# Residue replacements in a nanobody designed against UPF0311 protein E6G85_21560

The target was UPF0311 protein E6G85_21560 from Alphaproteobacteria.

Target sequence: MAVRPRAAQCGPTETMNQVRKTASSDTPMPEIKTEFLFTLALELEVSNLGNMPYGTRRVGRFVAGSFDGPKVKGMVLPGGACWMLLRSDDVLEIEARITLETDDKQQIHMSWKAFRHGPKEVIDRLNRSEIVDAETYYFRATPYFETSSGKYSWMNRICSIATGSRTAGKRTFDVFQVL

Starting nanobody, numbered sequentially along the chain: EVQLLESGGGLVQAGDSLRLSCAASGRTSGIQVMGWFRQAPGKEREFVAAINWEYGPTYYADSVKGRFTISRDNAKNTVYLQMNSLKPEDTAIYYCAAAEIYTENIERLVKRMAYWGQGTQVTVSS

Modelled complex:
């Protein structure tokens, strides 16, 4: 659409020149900027409830965990869990909820939805508890936080993303704030 | 209920090999992990090896790595422990165990072993 400049004199309707511009080469692409928040490390116990019509249901109980970052750190309180559905297209859908306790004894609720998938041979190695290069598969999460803590109230107002991986018998998430 | 029955123990010389078997019967569809443990006289029971029923071997105790191999035959609901290069310190009652709850932490996994066999004696003479 061409941009048409308006003539400098007549009434608006008679002198409506149109000038349209598409995006120019000087306009930068929008980018999502992130800042590292913390690394979350979780130990879980998994029950396999078996095959449903829509996939395999697994339920994990988080039995231990910690998180460590430049603005917030502490431990994971007991009672958190995740609900995993292995879909017929081999995508693992995850929903999870935990309560974090900071080193200064404030409590933060954290929940996330995640997807994990990759080549079959890579996923089989993960299921055998092998260490696998996180770049060889997809494991991404969208965490949400809530807290009544004054000090950590900023966490109520952010969007976050995370990358998941496996380390030494633990599920690990590197969590980033979207700026 | 799940019932586990070990077999294959015996008396052997140092350096010999033995293969233990553990047959699982009963309501086995919930089992996620099977493993082998051993108990020498006067000592506590210790972990030897574990196998994820669907995905394969997961853990070996350091004292048996490279010498022992855990495997399974799903058609027979049976787990095996191939023990090579046996030493007198491998002398123990060997127990088969099974868990319906899986965890990547070996200490927690040991605590989740819910079904146990009665054991089979392995004696390794010098």
């Amino acid at each position: 659409m061409a941009v048409r400049p308006r003539a400098a004199q007549c009434g608006p309707t008679e002198t409506m020149n149109q000038v349209r511009k598409t995006a120019s080469s000087d306009t930068p692409m929008p980018e999502i900027k992130t800042e590292f928040l913390f690394t979350l490390a979780l130990e879980l116990e998994v029950s396999n409830l078996g095959n449903m019509p829509y996939g395999t249901r697994r339920v994990g109980r988080f039995v231990a965990g910690s998180f460590d970052g430049p603005k917030v750190k502490g431990m994971v309180l007991p009672g958190g869990a995740c609900w995993m559905l292995l879909r017929s297209d081999d995508v693992l859908e995850i929903e999870a909820r935990i309560t974090l306790e900071t080193d200064d004894k404030q409590q933060i609720h954290m929940s996330w939805k995640a997807f994990r998938h990759g080549p079959k041979e890579v996923i089989d190695r993960l299921n055998r508890s092998e260490i696998v290069d996180a770049e060889t598969y997809y494991f991404r999460a969208t965490p949400y936080f809530e807290t009544s803590s004054g000090k950590y109230s900023w966490m109520n107002r952010i969007c976050s993303i995370a990358t998941g991986s496996r380390t030494a018998g633990k599920r690990t998430f590197d969590v980033f704030q979207v700026l | 209920e799940v019932q586990l029955l070990e077999s294959g123990g015996g008396l052997v010389q140092a350096g010999d090999s033995l293969r233990l078997s553990c047959a699982a019967s009963g309501r086995t569809s919930g089992i996620q992990v099977m493993g082998w443990f051993r108990q020498a006289p006067g000592k506590e029971r210790e972990f030897v090896a574990a196998i994820n029923w669907e995905y394969g071997p997961t853990y070996y105790a350091d004292s048996v790595k490279g010498r022992f191999t855990i495997s399974r035959d799903n058609a027979k609901n049976t787990v095996y422990l191939q023990m090579n290069s046996l030493k007198p310190e491998d002398t123990a009652i060997y127990y088969c165990a099974a868990a319906e709850i899986y965890t990547e932490n070996i200490e927690r996994l040991v605590k989740r072993m819910a079904y146990w066999g009665q054991g089979t004696q392995v004696t390794v003479s010098s």

All structures and binding outcomes here were computational predictions, and none was measured.

## Trial 1: R112K

For R112K, the predicted binding verdict was neutral. The binder's R112, in CDR3, lay against target E45 and formed a salt bridge with it, while sitting near the like charge of target R61. Lysine reproduced this arrangement, suggesting that either long, positive side chain suited the spot. The starting design remained the parent sequence.

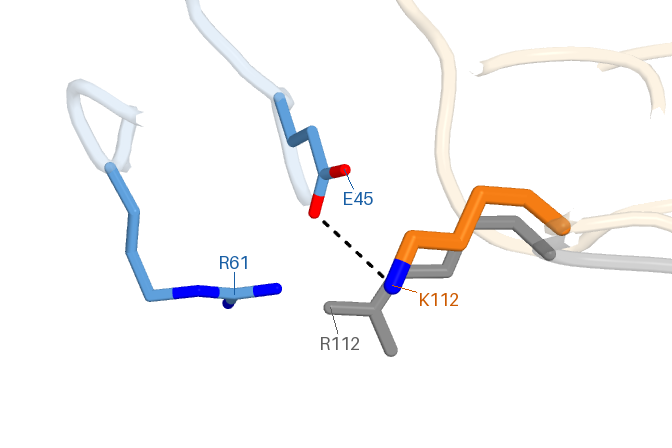
R112K beside target E45 and R61, with the old side chain in gray, the new one in orange and target residues in blue. Only one of the repeated predictions is pictured each time, with dashes for its possible hydrogen bonds; only those that persist from model to model count as bonds in the text.

## Trial 2: P57A

The P57A variant was predicted to bind more tightly than the parent sequence. Proline at this CDR2 position only grazed target R128, whereas alanine settled against it. Elsewhere, binder E54 gained a salt bridge with target R58. Binder E104 took over from Y102 as the hydrogen-bond partner of target S129, and gave up its packing against target R166.

Removing the rigid proline ring may have let CDR2 fit the target more closely. P57A was carried forward.

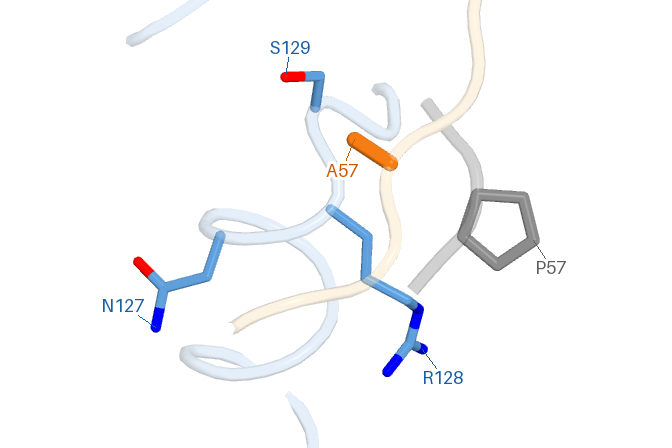
P57A beside target N127, R128 and S129.

## Trial 3: I101G

With I101G, the modelled association deteriorated sharply. The binder's I101, in CDR3, had rested against E45 on a target strand, and the glycine variant could not be placed reliably on the target. Glycine removes the side chain and loosens the backbone, so both packing and loop shape may have suffered. The parent sequence kept I101.

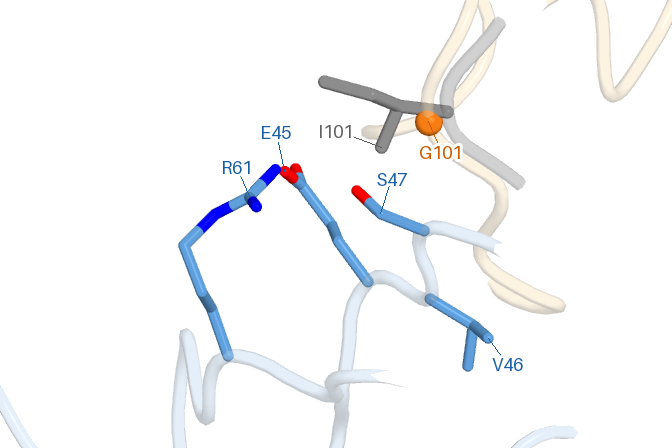
I101G with target E45, V46, S47 and R61.

## Trial 4: N105G + R108K

Where N105G + R108K was introduced, predicted affinity fell steeply. Both CDR3 residues had engaged target E43, N105 through a hydrogen bond and R108 through a salt bridge. R108 also leaned on target V63.

No trustworthy complex emerged. Lysine kept the charge but lacked arginine's broad guanidinium group, and glycine had no side chain to offer E43. Either could have been responsible, and the pair was dropped.

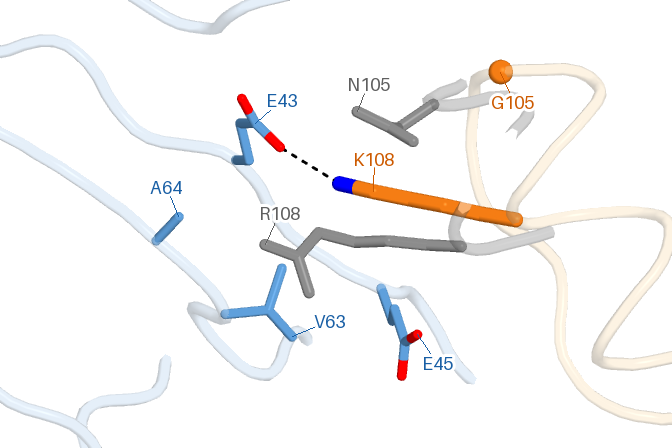
N105G + R108K with target E43, E45, V63 and A64.

## Trial 5: A57D + I101V

A57D + I101V amounted to a large downgrade in predicted binding. Binder A57 had been in contact with target R128, and binder I101 with target E45, but the variant's position on the target was uncertain.

Aspartate might look like a natural partner for R128, and valine is only one carbon short of isoleucine. Still, a charged group can be costly in a close fit, and a shorter side chain can leave a gap. The two effects could not be separated, and neither replacement was kept.

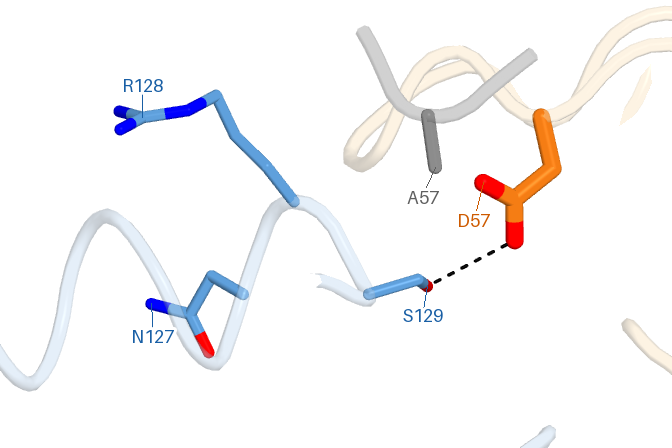
A57D beside target N127, R128 and S129.

## Trial 6: Y55P + Y102E

Y55P + Y102E left the nanobody a much weaker binder in the prediction. In CDR2, Y55 had hydrogen-bonded to target R58 and touched target N127. In CDR3, the backbone of Y102 had paired with that of target V46.

The model found no convincing binding mode. Proline removed the phenol group and constrained CDR2, while glutamate put a negative charge near a strand already carrying target E43 and E45. Both were plausible liabilities, and the parent sequence stood.

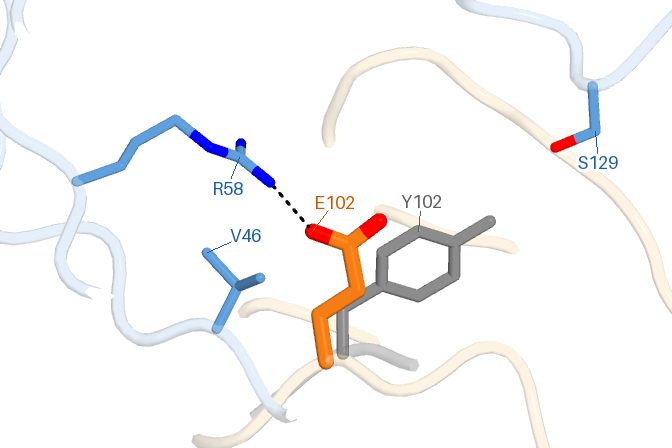
Y102E with target V46, R58 and S129.

## Trial 7: Y102S + R108M

Looking at Y102S + R108M, the computed verdict was strongly unfavorable. The parent sequence used Y102 for the backbone hydrogen bond to target V46 and R108 for contacts with target E43 and V63. The variant had no dependable docked structure.

Methionine could in principle cover V63, but could not form a salt bridge with E43. Serine retained the backbone groups but lacked a ring that may have supported the loop. The pair was discarded without either being singled out.

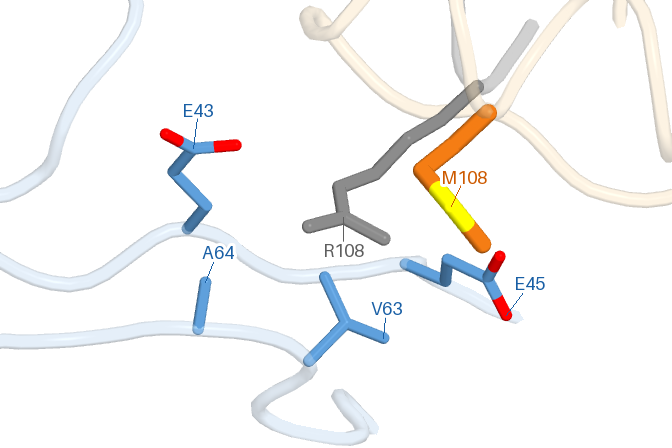
R108M with target E43, E45, V63 and A64.

## Trial 8: Y102W + R112Q

The Y102W + R112Q variant was expected to bind less tightly than the parent sequence. Tryptophan preserved the backbone hydrogen bond to target V46. Glutamine still reached target E45, but a neutral hydrogen bond replaced the salt bridge and packing. In CDR1, binder Q32 lost its hydrogen bond to the V46 backbone.

Escaping the like charge of target R61 was evidently not enough to offset the costs, which may have come from the lost salt bridge or the larger ring. Neither replacement was retained.

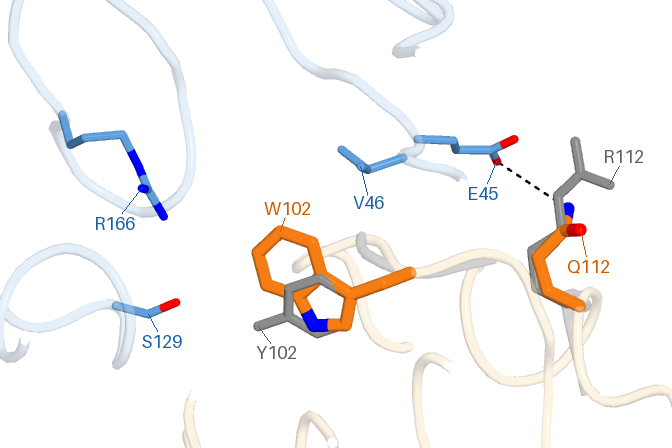
Y102W + R112Q with target E45, V46, S129 and R166.

## Trial 9: E54D + I101S

With E54D + I101S, the predicted association weakened. The shorter aspartate in CDR2 hydrogen-bonded to target N48 instead of forming a salt bridge with target R58. Serine only brushed target E45, V46 and S47, where isoleucine had sat firmly against E45. Binder Q32 again lost its hydrogen bond to V46.

The decline fitted a need for bulk at binder position 101, although E54D could have contributed. It was milder than with A57D + I101V, so side-chain size at 101 did not explain everything. The parent sequence was unchanged.

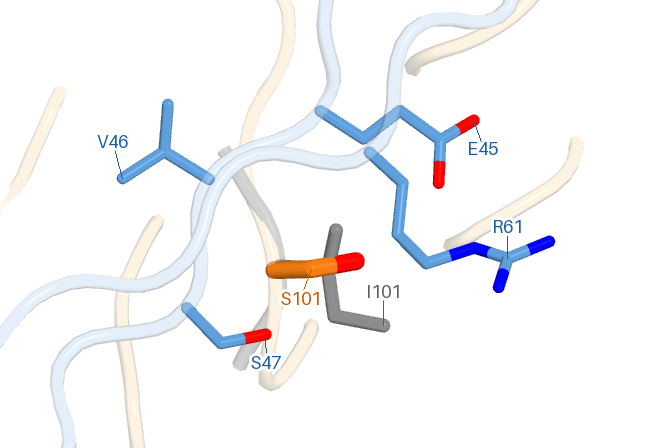
I101S with target E45, V46, S47 and R61.

## Trial 10: E54Q + R112K

Where E54Q + R112K was made, computed affinity was essentially preserved. Lysine again maintained the contacts with target E45. Glutamine traded the salt bridge with target R58 for a hydrogen bond to target N48, and the hydrogen bond from binder Q32 to target V46 disappeared.

Those two lost interactions therefore looked dispensable here. Trial 9 had lost them too, which pointed toward I101S as the likelier problem there. With no clear gain, this pair was not adopted.

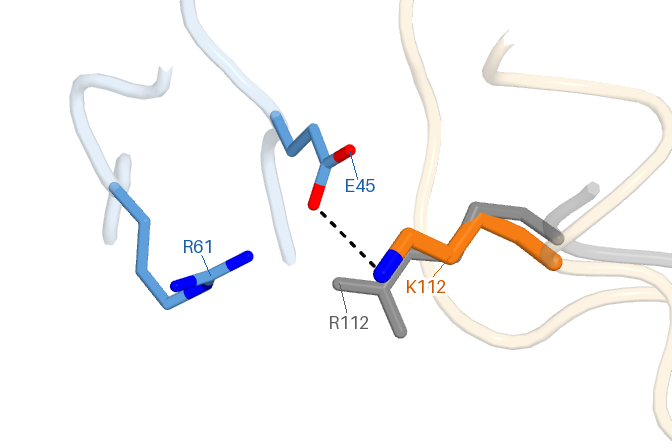
R112K beside target E45 and R61.

## Trial 11: I106Q + M113F

I106Q + M113F counted as an upgrade to predicted binding. Neither CDR3 position made lasting contact with the target before or after, and the only shift was that binder R112 stopped packing against target E45.

The contacts did not explain the gain. A polar residue at 106 or an aromatic one at 113 may have favored the loop's bound shape. Both entered the parent sequence, alongside P57A.

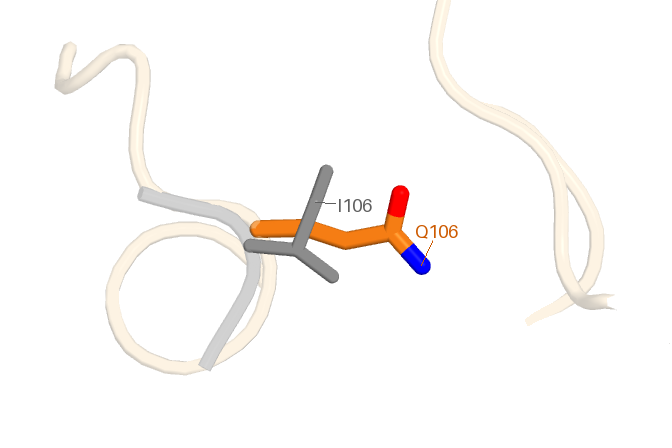
I106Q, with no target residue near enough to be drawn.

## Trial 12: E100Y + Y102F

E100Y + Y102F left the nanobody a weaker predicted binder. At CDR3 position 100, tyrosine only skimmed target V46 and S47, as glutamate had. Phenylalanine at 102 kept the backbone hydrogen bond to V46. Binder R112 regained its packing against target E45, but binder Q32 lost both its hydrogen bond to V46 and its contact with target N48.

The added bulk at 100 or the missing hydroxyl at 102 may have shifted the loops enough to pull CDR1 away. The pair was not kept.

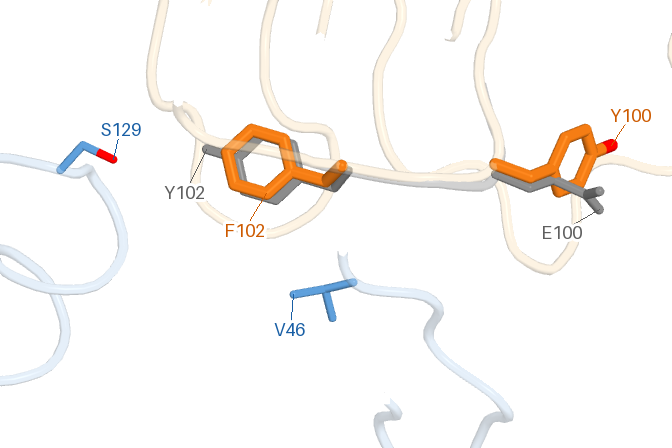
E100Y + Y102F with target V46 and S129.

## Trial 13: I101T + Y102R

For I101T + Y102R, the predicted verdict was heavily unfavorable. These neighboring binder residues had supplied packing against target E45 and backbone pairing with target V46, and the variant yielded no credible complex.

Threonine kept isoleucine's branching but was smaller and more polar. Arginine introduced a positive charge near target R58. Either could have unsettled this stretch of CDR3, and the parent sequence stayed as it was.

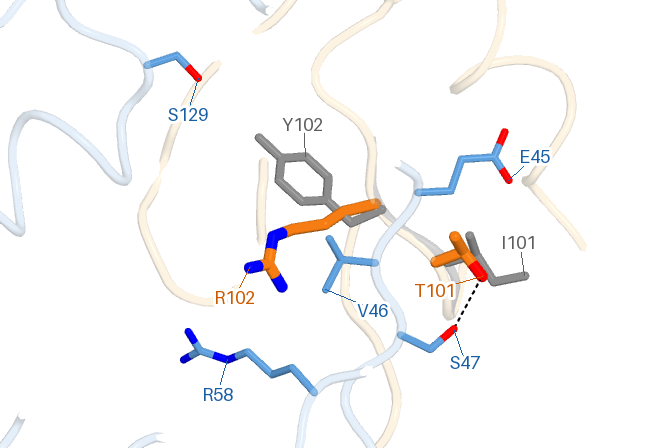
I101T + Y102R with target E45, V46, S47, R58 and S129.

## Trial 14: Y102S + R108E

The Y102S + R108E variant was predicted to bind far less tightly than the parent sequence. No reliable model showed whether the backbone bond from binder position 102 to target V46 survived. At 108, glutamate put a negative charge where arginine had paired with target E43, making repulsion a likely factor. As in trial 7, the effect of serine could not be isolated, and both replacements were dropped.

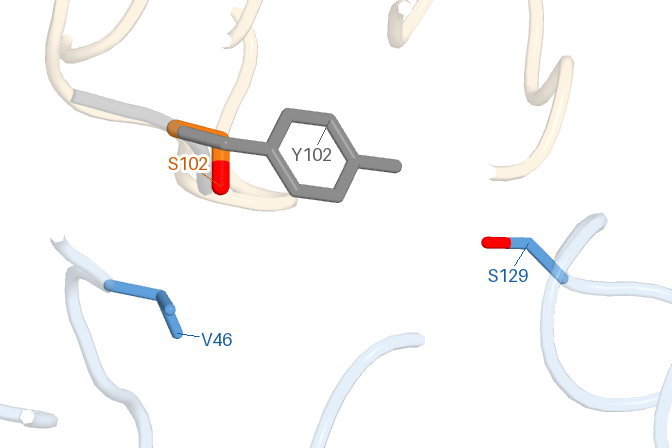
Y102S with target V46 and S129.

## Trial 15: R108I

With R108I, the modelled association worsened greatly. Isoleucine lay against target E45, but the salt bridge to target E43 and the contact with target V63 were gone.

This lone replacement showed that losing R108 could by itself cause a large predicted drop. Arginine probably suited the site by combining a long hydrocarbon stem for V63 with a charged tip for E43. R108 was retained.

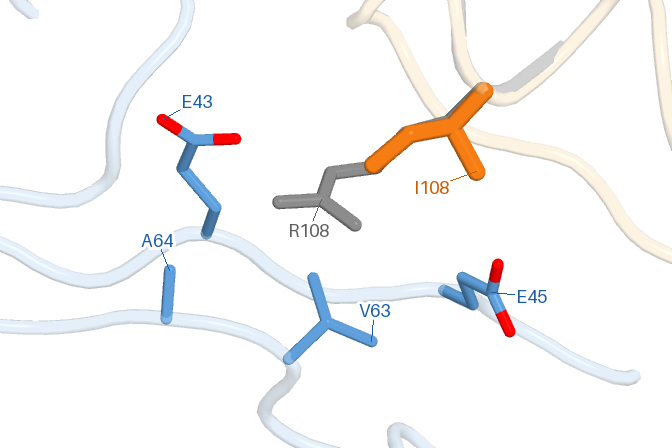
R108I with target E43, E45, V63 and A64.

## Trial 16: A57S + A114D

Where A57S + A114D was introduced, predicted affinity climbed. Serine rested against target R128 just as alanine had, and CDR3 position 114 made no persistent target contact as either residue.

The contacts offered no explanation, and neither replacement could be credited alone. The result was at least consistent with a small, uncharged residue fitting at binder position 57. Both were carried forward.

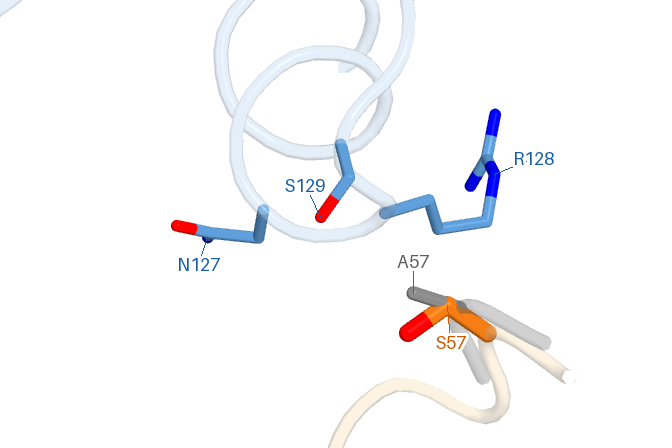
A57S beside target N127, R128 and S129.

## What the predictions favored

The best design carried P57S + I106Q + M113F + A114D. It was predicted to bind far better than the starting nanobody, although confidence in its modelled interface was only moderate.

Final sequence: EVQLLESGGGLVQAGDSLRLSCAASGRTSGIQVMGWFRQAPGKEREFVAAINWEYGSTYYADSVKGRFTISRDNAKNTVYLQMNSLKPEDTAIYYCAAAEIYTENQERLVKRFDYWGQGTQVTVSS

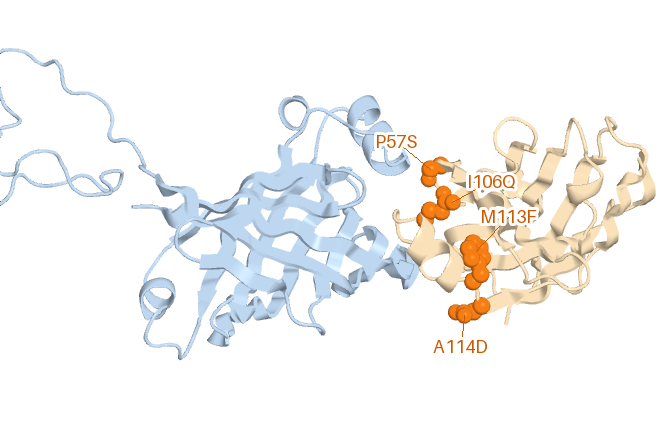
The final complex, with the target in pale blue, the binder in pale orange and side chains that differ from the start as orange spheres.

The predictions favored a CDR3 fitted along the target strand from E43 to V46. The clearest requirements, each tested alone, were a substantial side chain at binder position 101, where isoleucine covered target E45, and arginine at 108, spanning target E43 and V63. Arginine or lysine served at 112, opposite E45. Tyrosine remained the best-supported choice at 102, whose backbone paired with V46, though it was only ever replaced together with another residue. Binder T103, bonded to the backbone of target L44, and E104, engaging target S129 and R166, went untested.

In CDR2, the models favored alanine or serine at 57, against target R128, and retained Y55 beside target R58 and N127. The salt bridge from binder E54 to R58 appeared optional. Away from the contact surface, Q106 with F113 was favored, as was D114 when paired with S57.

The predictions argued against shrinking I101, removing the positive charge at 108 or restoring proline at 57. More tentatively, they discouraged small or charged residues at 102, proline at 55, aspartate at 57 and a neutral residue at 112.